Target: putative hydrolase of the alpha/beta-hydrolase fold from Gammaproteobacteria, possibly a single domain of it.

Target sequence: MQAQLQWLASPEFTNRVILFAHGAGAGPESEFMQTFAKGLAKRSQLAMLTFPYWQQVQATGKKRPPDSAKILDAAMLAAGAQIRAKLPTASLVVIGKSMGARVAFRCAEPLRARARVALGFPFHPPSKPEKNRLGELKNGSIPTLIVQGTRDPFGNHDYIEQASQSNECLRNSEFLYVAQGNHDLKQPKRIAEKLEQPWQQIIGNIEQWLENK

Starting minibinder sequence: MSKKMTVDEAHEELVKYVKDVDAKNEEDMEKLVDKQVELLKEFKDGGNSKEDYEELVDMSIDIFFSLYEGGDDEVFERGVKIQILLVDKIDKI

Predicted starting complex, target first:
Amino acid sequence: MQAQLQWLASPEFTNRVILFAHGAGAGPESEFMQTFAKGLAKRSQLAMLTFPYWQQVQATGKKRPPDSAKILDAAMLAAGAQIRAKLPTASLVVIGKSMGARVAFRCAEPLRARARVALGFPFHPPSKPEKNRLGELKNGSIPTLIVQGTRDPFGNHDYIEQASQSNECLRNSEFLYVAQGNHDLKQPKRIAEKLEQPWQQIIGNIEQWLENK
Amino acid sequence: MSKKMTVDEAHEELVKYVKDVDAKNEEDMEKLVDKQVELLKEFKDGGNSKEDYEELVDMSIDIFFSLYEGGDDEVFERGVKIQILLVDKIDKI
């Protein structure tokens, strides 16, 4: 398999490469993905993955459900191989939004990623916390940052605090909560005006976290 | 009509349902839920493994992200409600 990658070069010299995966309904062209990619590329080389099903959405203009986990994972593993073929000394960080975070977390160990970051991890379907995806967090000692809106219906603050009491991988993860944030890490308009641009603050916090790992 | 449907074949059936859905049209979204439940019942009854069924369930739930992610708050909230409806119906299969 050959992965589709769009590269953003860093103006700084670095061997850090961020492999950045989109969510189910908004590809690399979305405002969210472009904002985070441009911000993160200031200090890291960055490769934006386009999953196979989204390539078909781009070609046809028609909506398409995501590929199976097997196909999504294979695409990310192929992306990692392509990155290292181009940049043999790459220090790989995997970052994903929503569905893309699940793929990044499943693939982090076989990719030998130095770190993994979730932008809104979908821990469970809404209202069904017992149908959780916590098994996808089990990956040795890989440094893990989860950026999560406290009102995210797929895993809010209370869910995460309670689940951490009985889940070692969650306890070993670091969290950046977005106060009153939803699944897209957006805040209600009133709060967002006080904080100005929550995505830019999140990008800065991720960059600081990556330098400490 | 009685041939065993694979996960890949079921995914292609989901593609047929999704490609022309208007996420702003509540009737379209409810019809999509009904189609997904019908497909999941057929798949479960077709003698597939539990693992393959659970994969198709997960894909069906994720479809709603593909329809409303990046939309405004109102579209997102409706999408979450429809996804809850789907999950509740799936539990009864």
């Amino acid at each position: 398999m050959q992965a589709q990658l769009q590269w953003l070069a860093s103006p700084e010299f670095t061997n850090r490469v961020i492999l950045f995966a989109h969510g189910a309904g908004a590809g690399p062209e979305s405002e969210f993905m472009q904002t985070f990619a441009k911000g993160l590329a200031k200090r890291s080389q960055l490769a934006m993955l386009t999953f196979p099903y989204w390539q078909q959405v781009q070609a046809t203009g028609k909506k398409r459900p995501p590929d199976s986990a097997k196909i999504l994972d294979a695409a990310m593993l192929a992306a990692g191989a392509q990155i290292r073929a181009k940049l043999p000394t790459a220090s790989l960080v995997v970052i994903g939004k929503s569905m893309g975070a699940r793929v990044a977390f499943r693939c982090a160990e076989p990719l030998r990623a130095r770190a993994r970051v979730a932008l809104g991890f979908p821990f469970h379907p809404p209202s069904k916390p017992e149908k959780n995806r916590l098994g996808e967090l089990k990956n040795g000692s890989i440094p893990t940052l989860i950026v999560q809106g406290t009102r995210d219906p797929f895993g809010n603050h209370d869910y995460i605090e309670q689940a951490s009491q009985s889940n070692e991988c969650l306890r070993n993860s670091e969290f950046l909560y977005v106060a009153q944030g939803n699944h897209d890490l957006k805040q209600p308009k009133r709060i967002a005006e006080k904080l100005e641009q929550p995505w830019q603050q999140i990008i800065g916090n991720i960059e600081q976290w990556l330098e400490n790992k | 009509m009685s041939k065993k449907m694979t996960v890949d074949e079921a995914h292609e059936e989901l593609v047929k349902y999704v490609k022309d859905v208007d996420a702003k049209n509540e009737e379209d979204m409810e019809k999509l839920v009904d189609k997904q439940v019908e497909l999941l019942k057929e798949f479960k009854d077709g003698g597939n493994s539990k693992e393959d069924y659970e994969e198709l369930v997960d894909m069906s739930i994720d479809i709603f992200f593909s329809l409303y992610e990046g939309g405004d708050d109102e579209v997102f909230e409706r999408g979450v409600k429809i996804q809850i409806l789907l999950v509740d119906k799936i539990d009864k299969i």

All structures and binding effects here were computed, and only experiments could confirm them.

## Variant 1: Met59→Arg/Tyr68→Ala

Binder Met59, in helix 3, packed against target Ser68, while binder Tyr68 grazed target Phe154. The variant's predicted grip was about the same as before, so the starting sequence remained the working design.

Arg59 still lay against target Ser68, and Ala68 made no lasting contact. Arginine's long stem probably stood in for methionine, and the tyrosine seemed to contribute little.

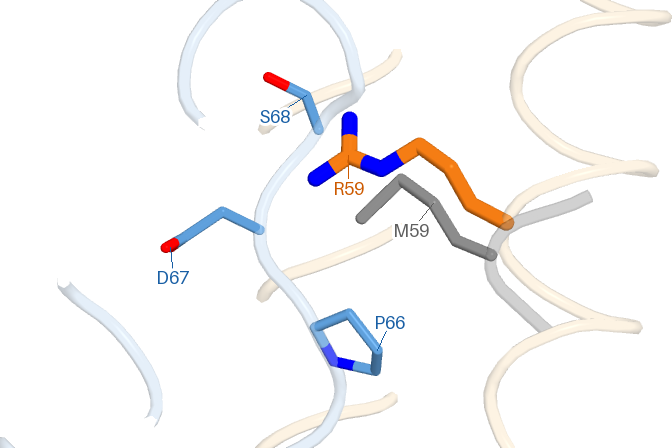
Met59→Arg near target Pro66, Asp67 and Ser68, with the old side chain gray, the new one orange and target residues blue. Here and below, any dashes link polar atoms that lie close in one sampled model; the text counts only contacts that most of the models share.

## Variant 2: His11→Lys/Ile63→Leu/Glu69→Leu

Binder His11 hydrogen-bonded to target Pro66's backbone, and binder Ile63 touched target Pro65. Binder Glu69, in the loop after helix 3, hydrogen-bonded to the target's Ala24 and Gly25 backbone and formed a salt bridge with its Lys97. With these replacements, the modelled complex was much weaker, and they were dropped.

No reliable binding arrangement emerged. Leucine cannot make glutamate's polar bonds, a plausible cause, though the other replacements may have contributed.

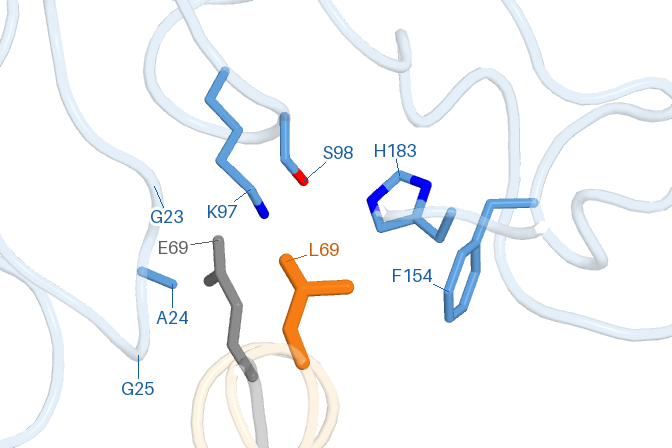
Glu69→Leu near target Ala24, Gly25 and Lys97.

## Variant 3: Asp62→Leu/Phe76→Gln

Binder Asp62, in helix 3, formed salt bridges with target Arg102 and Arg133. Binder Phe76, in helix 4, rested against target Pro153, Phe154 and His183. Judged against the working design, the predicted hold was much firmer, and this variant took its place.

Leu62 packed against target Pro66 and Met99. Gln76 hydrogen-bonded to the target's His183 backbone and Asp184, and binder Gly70 gained a backbone bond to that aspartate. Each side chain apparently suited its surroundings better, one greasy and one polar, but their shares could not be separated.

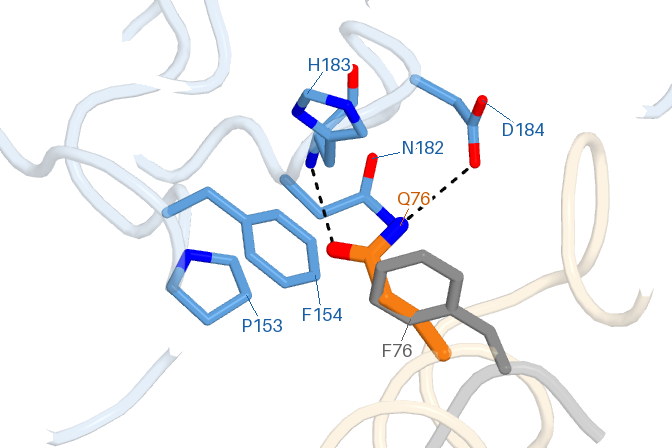
Phe76→Gln near target Asn182, His183 and Asp184.

## Variant 4: Glu69→Arg/Gln76→Asn

Binder Glu69 engaged the target's Gly23–Ala26 loop and Lys97, while binder Gln76 bonded to target His183 and Asp184. The computed grip was looser than before, and the working design stood.

Arg69 kept only target Gly25, and Asn76 merely brushed target Asn182 and Asp184. A positive charge probably sat poorly near the lysine, and the shorter amide seemed unable to reach its partners.

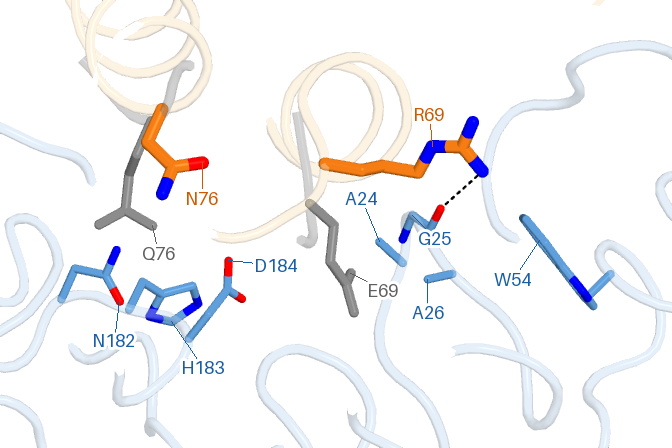
Glu69→Arg/Gln76→Asn near target Gly25, Asn182 and Asp184.

## Variant 5: Ser66→Arg/Gly71→Ala

Binder Ser66, in helix 3, sat against target Ala24 and Pro66. The binder's loop residue Gly71 skimmed target Asn182, Asp184 and Lys186. The predicted complex was far weaker, and neither replacement was kept.

Arg66 reached target Trp54 and the Arg64 backbone, while Ala71 had no stable contact. Salt bridges from binder Asp20 to target Lys62 and binder Asp73 to target Arg151 disappeared. Arginine's bulk or a less flexible loop may have disturbed the fit.

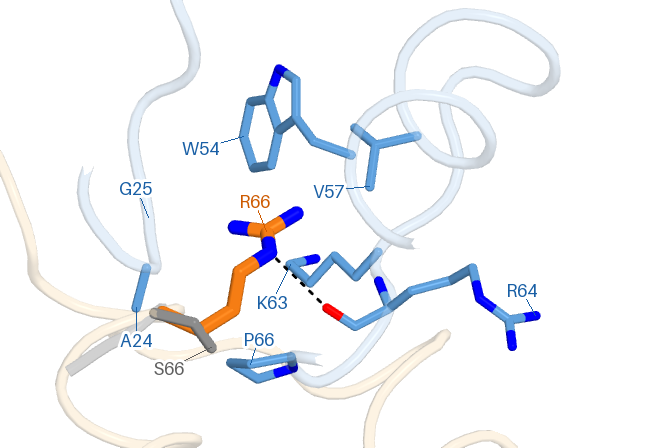
Ser66→Arg near target Ala24, Trp54, Arg64 and Pro66.

## Variant 6: Asp20→Ser/Glu69→Leu

Binder Asp20, in the loop after helix 1, paired with target Lys62, and binder Glu69 with target Lys97 and the Ala24–Gly25 backbone. The modelled hold was much looser than the working design's, and the variant was discarded.

The binder found no dependable placement. Both salt-bridging acids were gone, and the similarity to variant 2 cast suspicion on Leu69.

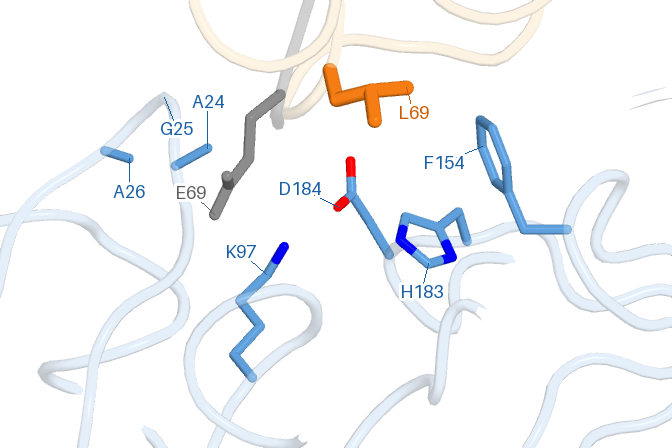
Glu69→Leu near target Ala24, Gly25, Lys97 and Asp184.

## Variant 7: Leu14→Ile/Val18→Thr

In binder helix 1, Leu14 lightly touched target Pro65, and Val18 packed against target Lys63 and Pro65. The predicted grip loosened, so both original residues stayed.

Ile14 lost contact and Thr18 only grazed the proline. Binder Val15, Asp20 and Val21 also lost contacts along target Lys62–Arg64. Threonine's hydroxyl probably suited the proline ring less well than valine's methyl group.

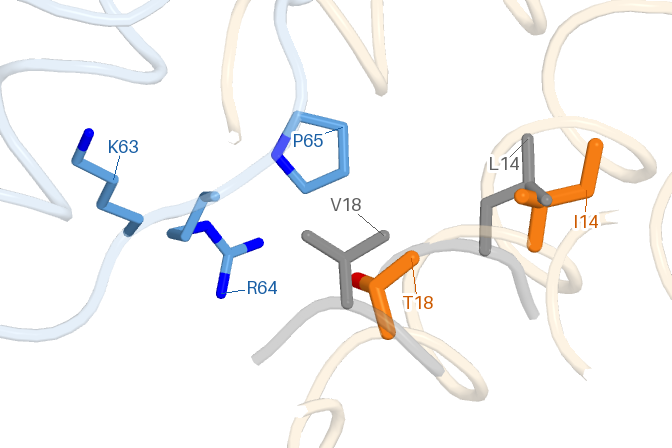
Leu14→Ile/Val18→Thr near target Lys63, Arg64 and Pro65.

## Variant 8: Lys19→Asp/Gln76→Lys

Binder Lys19, ending helix 1, brushed target Lys62 and Lys63, while binder Gln76 hydrogen-bonded to target His183 and Asp184. With these replacements, the computed complex was weaker, and they were set aside.

Asp19 made only faint contact, and binder Asp20 lost its salt bridge. Lys76 paired with target Asp184 but gave up the His183 backbone bond. Charge pairing alone apparently could not replace the amide's fit.

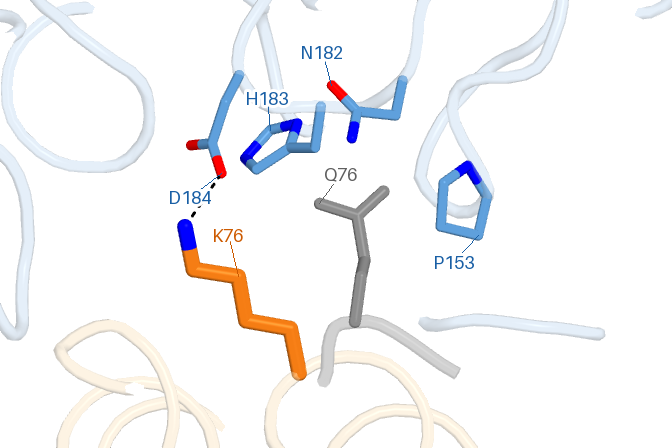
Gln76→Lys near target Asn182, His183 and Asp184.

## Variant 9: Leu14→Thr/Ile61→Val

Binder Leu14 grazed target Pro65, and binder Ile61, in helix 3, grazed target Pro125 and Arg133. Against the working design, the predicted hold was far looser, and the variant was abandoned.

Thr14 packed against target Pro65, Val61 lost contact, and binder Leu62, Phe65 and Glu69 each shed a packing partner. These changes hardly explained so large a drop; the smaller side chains may have unsettled the binder's own core.

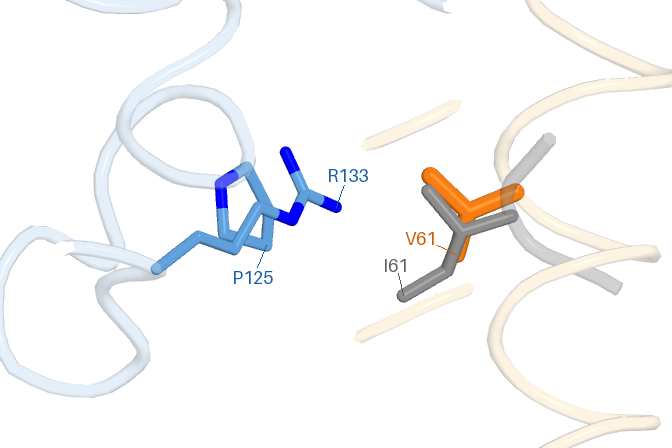
Ile61→Val near target Pro125 and Arg133.

## Variant 10: Glu12→Gly/Leu62→Thr

Binder Glu12, in helix 1, formed a salt bridge with target Arg64, and binder Leu62 lay against target Pro66 and Met99. The modelled grip was looser than before, and neither replacement was retained.

Gly12 lost the bridge, and Thr62 reached only the methionine. Lost charge pairing, reduced hydrophobic cover and glycine's poor fit in helices could all have mattered.

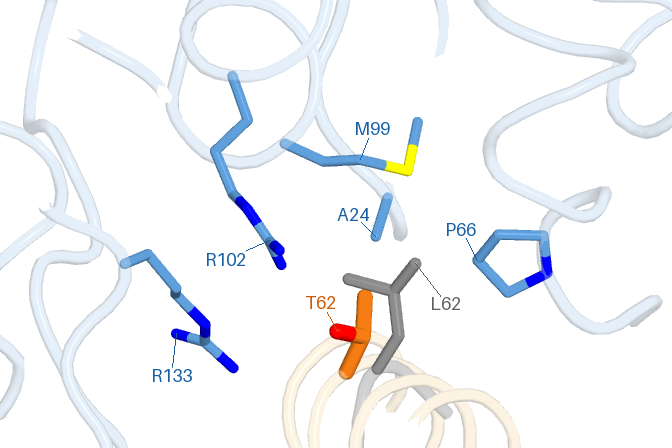
Leu62→Thr near target Pro66 and Met99.

## Variant 11: Asp20→Arg/Glu69→Tyr

Binder Asp20 paired with target Lys62, and binder Glu69 with target Lys97 and the Ala24–Gly25 backbone. The predicted complex was much weaker, leaving the working design unchanged.

No trustworthy binding mode was found. Arg20 would likely repel its neighbouring target lysine, and a bulky, uncharged tyrosine could hardly reproduce glutamate's bonds.

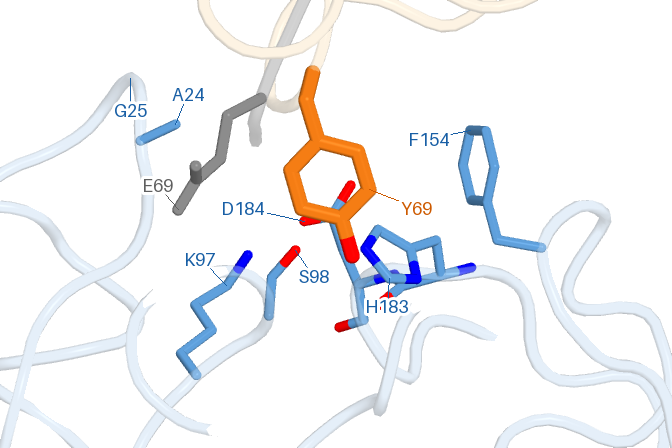
Glu69→Tyr near target Ala24, Gly25 and Lys97, with the variant overlaid on the earlier design's pose.

## Variant 12: Leu62→Gln/Glu69→Ala

Binder Leu62 covered target Pro66 and Met99, while binder Glu69 held the target's Gly23–Ala26 loop and Lys97. Relative to the working design, the computed hold was looser, and the variant was dropped.

Gln62 traded the proline contact for a hydrogen bond to target Arg102, and Ala69 touched only target Gly25. One new bond apparently did not repay the lost packing and glutamate network.

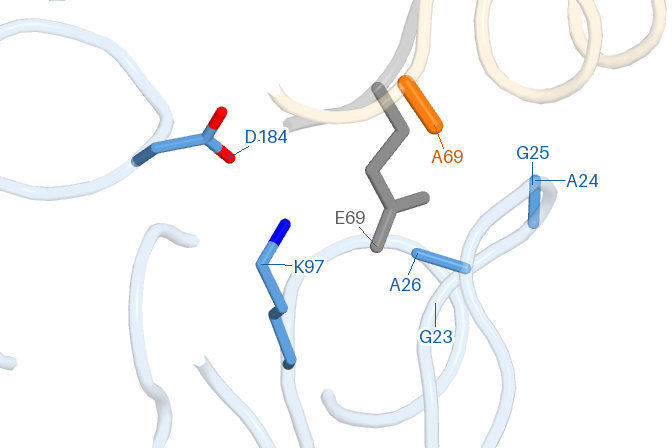
Glu69→Ala near target Gly23–Ala26 and Lys97.

## Variant 13: Phe65→His/Val87→Leu

Binder Phe65, in helix 3, packed against target Pro122, Phe154 and His183. Binder Val87, in helix 4, touched target Lys128. The predicted grip was tighter than before, and this became the working design.

His65 kept only target Phe154, while Leu87 added target Pro125 and Pro126. Binder Ser66 gained a hydrogen bond to target Ala24's backbone, and binder Lys19 a backbone bond to target Lys63. Leucine's longer reach may have helped, and the smaller ring may have let helix 3 settle.

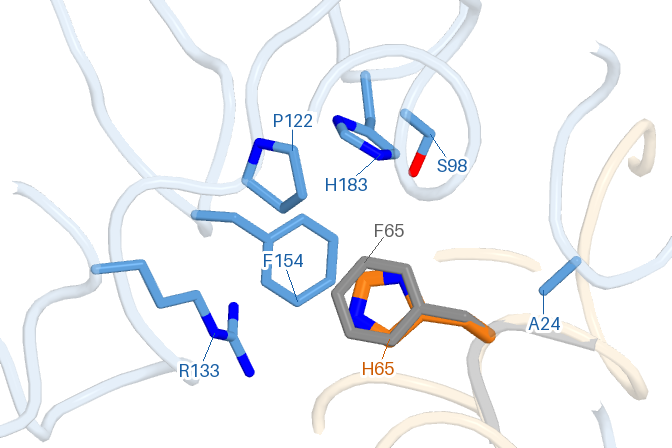
Phe65→His near target Pro122, Phe154 and His183.

## Variant 14: His11→Asn/Lys19→Glu/Leu40→Ile

Binder His11 hydrogen-bonded to the target's Pro65–Pro66 backbone, and binder Lys19 made a backbone bond with target Lys63. Binder Leu40, in helix 2, had no lasting target contact. The modelled complex was tighter, and all three replacements entered the working design.

Asn11 kept the Pro66 bond, and binder Asp8 gained one to target Ser68. Glu19 retained its backbone bond and packed against target Lys62, while Ile40 stayed off the interface. An acid plausibly suited this basic loop, although Asp19 had brought no evident benefit in variant 8, so length might also matter.

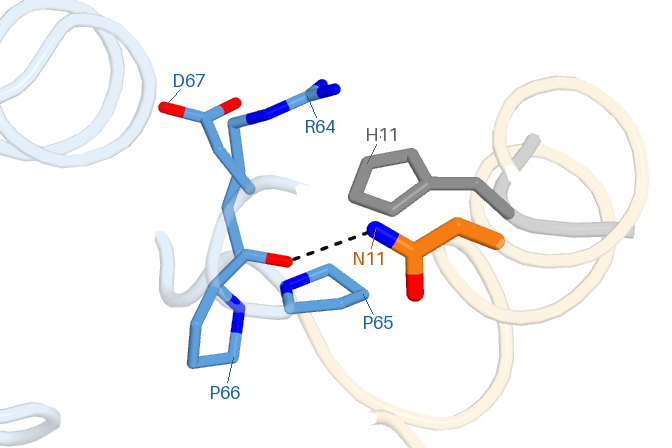
His11→Asn near target Pro65 and Pro66.

## Variant 15: Glu19→Pro/Ser66→Ala

Binder Glu19 contacted target Lys62 and Lys63, and binder Ser66 hydrogen-bonded to target Ala24's backbone. Compared with the working design, the predicted hold was far looser, and the variant was discarded.

The binder docked differently, with Pro19 against target Ser127 and Ala66 against target Pro125 and Phe154. Proline may have distorted the end of helix 1, while alanine lacked serine's bonding hydroxyl.

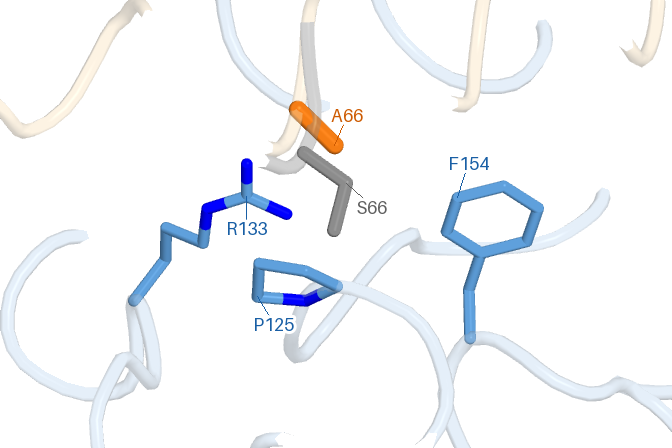
Ser66→Ala near target Pro125, Arg133 and Phe154, with the earlier binder overlaid on the variant's pose.

## Variant 16: Asp20→Asn/Gln83→Gly

Binder Asp20 formed a salt bridge with target Lys62, and binder Gln83, in helix 4, packed against target Pro126 and Phe154. The computed grip was looser than before, so both stayed in the working design.

Neutral Asn20 only brushed the lysine, Gly83 made no stable contact, and binder Val80 lost target Phe154. Both the missing charge and the gap left by glycine probably contributed.

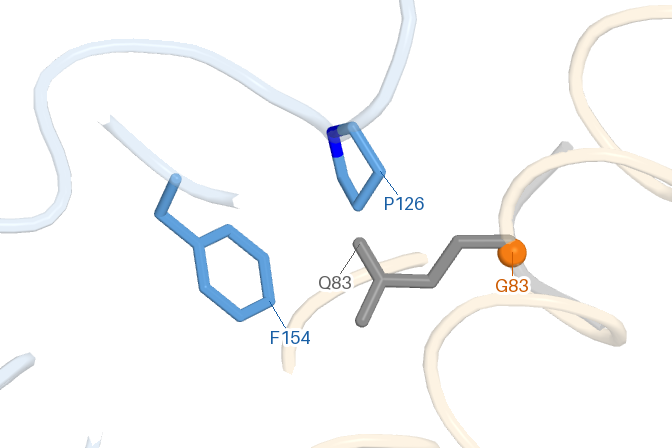
Gln83→Gly near target Pro126 and Phe154.

## Variant 17: Leu62→Asp/His65→Phe

This variant restored two starting residues. Binder Leu62 had packed against target Ala24, Pro66 and Met99, and binder His65 against target Phe154. The predicted complex was weaker, and the reversions were not kept.

Asp62 paired with target Arg102 and Phe65 regained target Pro122 and His183, but binder Ser66 lost its hydrogen bond. Together with variants 3, 10 and 12, this suggested that hydrophobic packing served position 62 better than polar bonds.

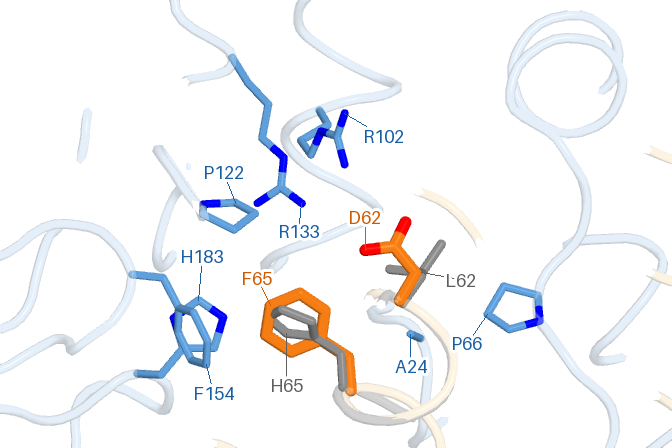
Leu62→Asp/His65→Phe near target Arg102, Pro122, Phe154 and His183.

## Variant 18: Glu19→Asp/Leu62→Phe/Leu67→Lys

Binder Glu19 touched target Lys62 and Lys63, binder Leu62 covered target Ala24, Pro66 and Met99, and binder Leu67 lay against target Lys63. The modelled hold was much looser than the working design's, and the variant was set aside.

No credible arrangement resulted. Phenylalanine may have been too large, Lys67 may have repelled target Lys63, and Asp19 had less reach.

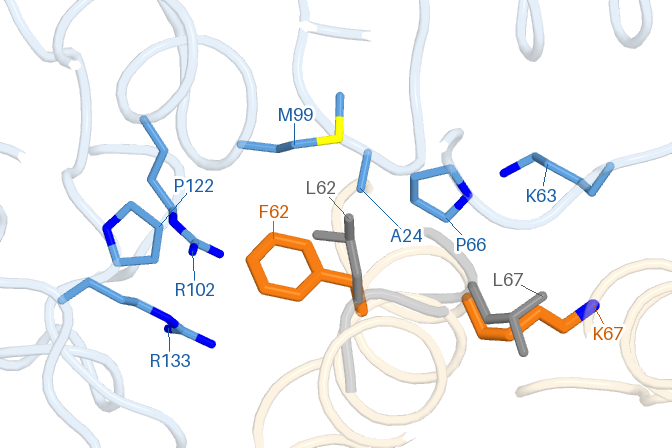
Leu62→Phe/Leu67→Lys near target Ala24, Lys63, Pro66 and Met99.

## The final design and what the target favored

Variant 14 was best overall, carrying His11→Asn/Lys19→Glu/Leu40→Ile/Asp62→Leu/Phe65→His/Phe76→Gln/Val87→Leu. Its interface was modelled with confidence, and its predicted binding was far stronger than the starting design's.

Final sequence: MSKKMTVDEANEELVKYVEDVDAKNEEDMEKLVDKQVELIKEFKDGGNSKEDYEELVDMSILIFHSLYEGGDDEVQERGVKIQILLLDKIDKI

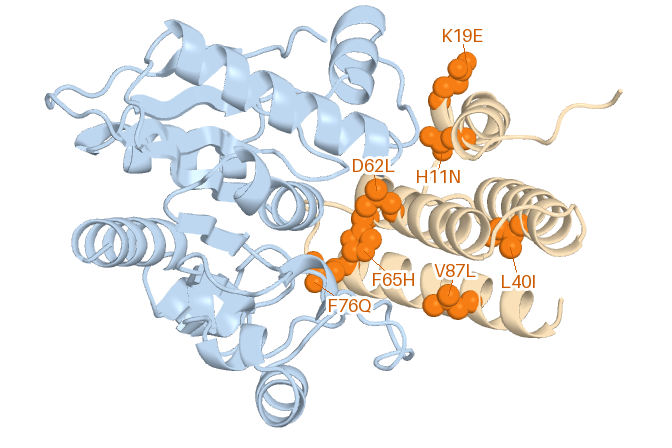
The final complex, with the target pale blue, the binder pale orange and side chains that differ from the start as orange spheres.

Because replacements were always combined, preferences at single positions remained inferences. At the centre, the predictions favored binder Glu69 against target Lys97 and the Ala24–Gly25 backbone, despite the like charge of target Asp184 nearby. They favored a small hydrogen-bonding serine at binder position 66, a medium hydrophobic leucine at 62 over target Pro66 and Met99, and glutamine at 76 to reach target His183 and Asp184.

Along the target's Lys62–Pro66 loop, the predictions favored acids at binder positions 12 and 20, with nonpolar Val18 and Leu67. On the other flank, binder His65, Gln83 and Leu87 covered target Phe154, Pro125 and Pro126. Untested salt bridges from binder Asp58, Asp73 and Asp91 reached target Arg102 and Arg133, Arg151, and Lys128, respectively.

The predictions argued against replacing binder Glu69 or Ser66, putting polar or bulky residues at 62, neutralizing Asp20, trimming Leu14 and Ile61 together, or placing glycine or proline in the binding helices.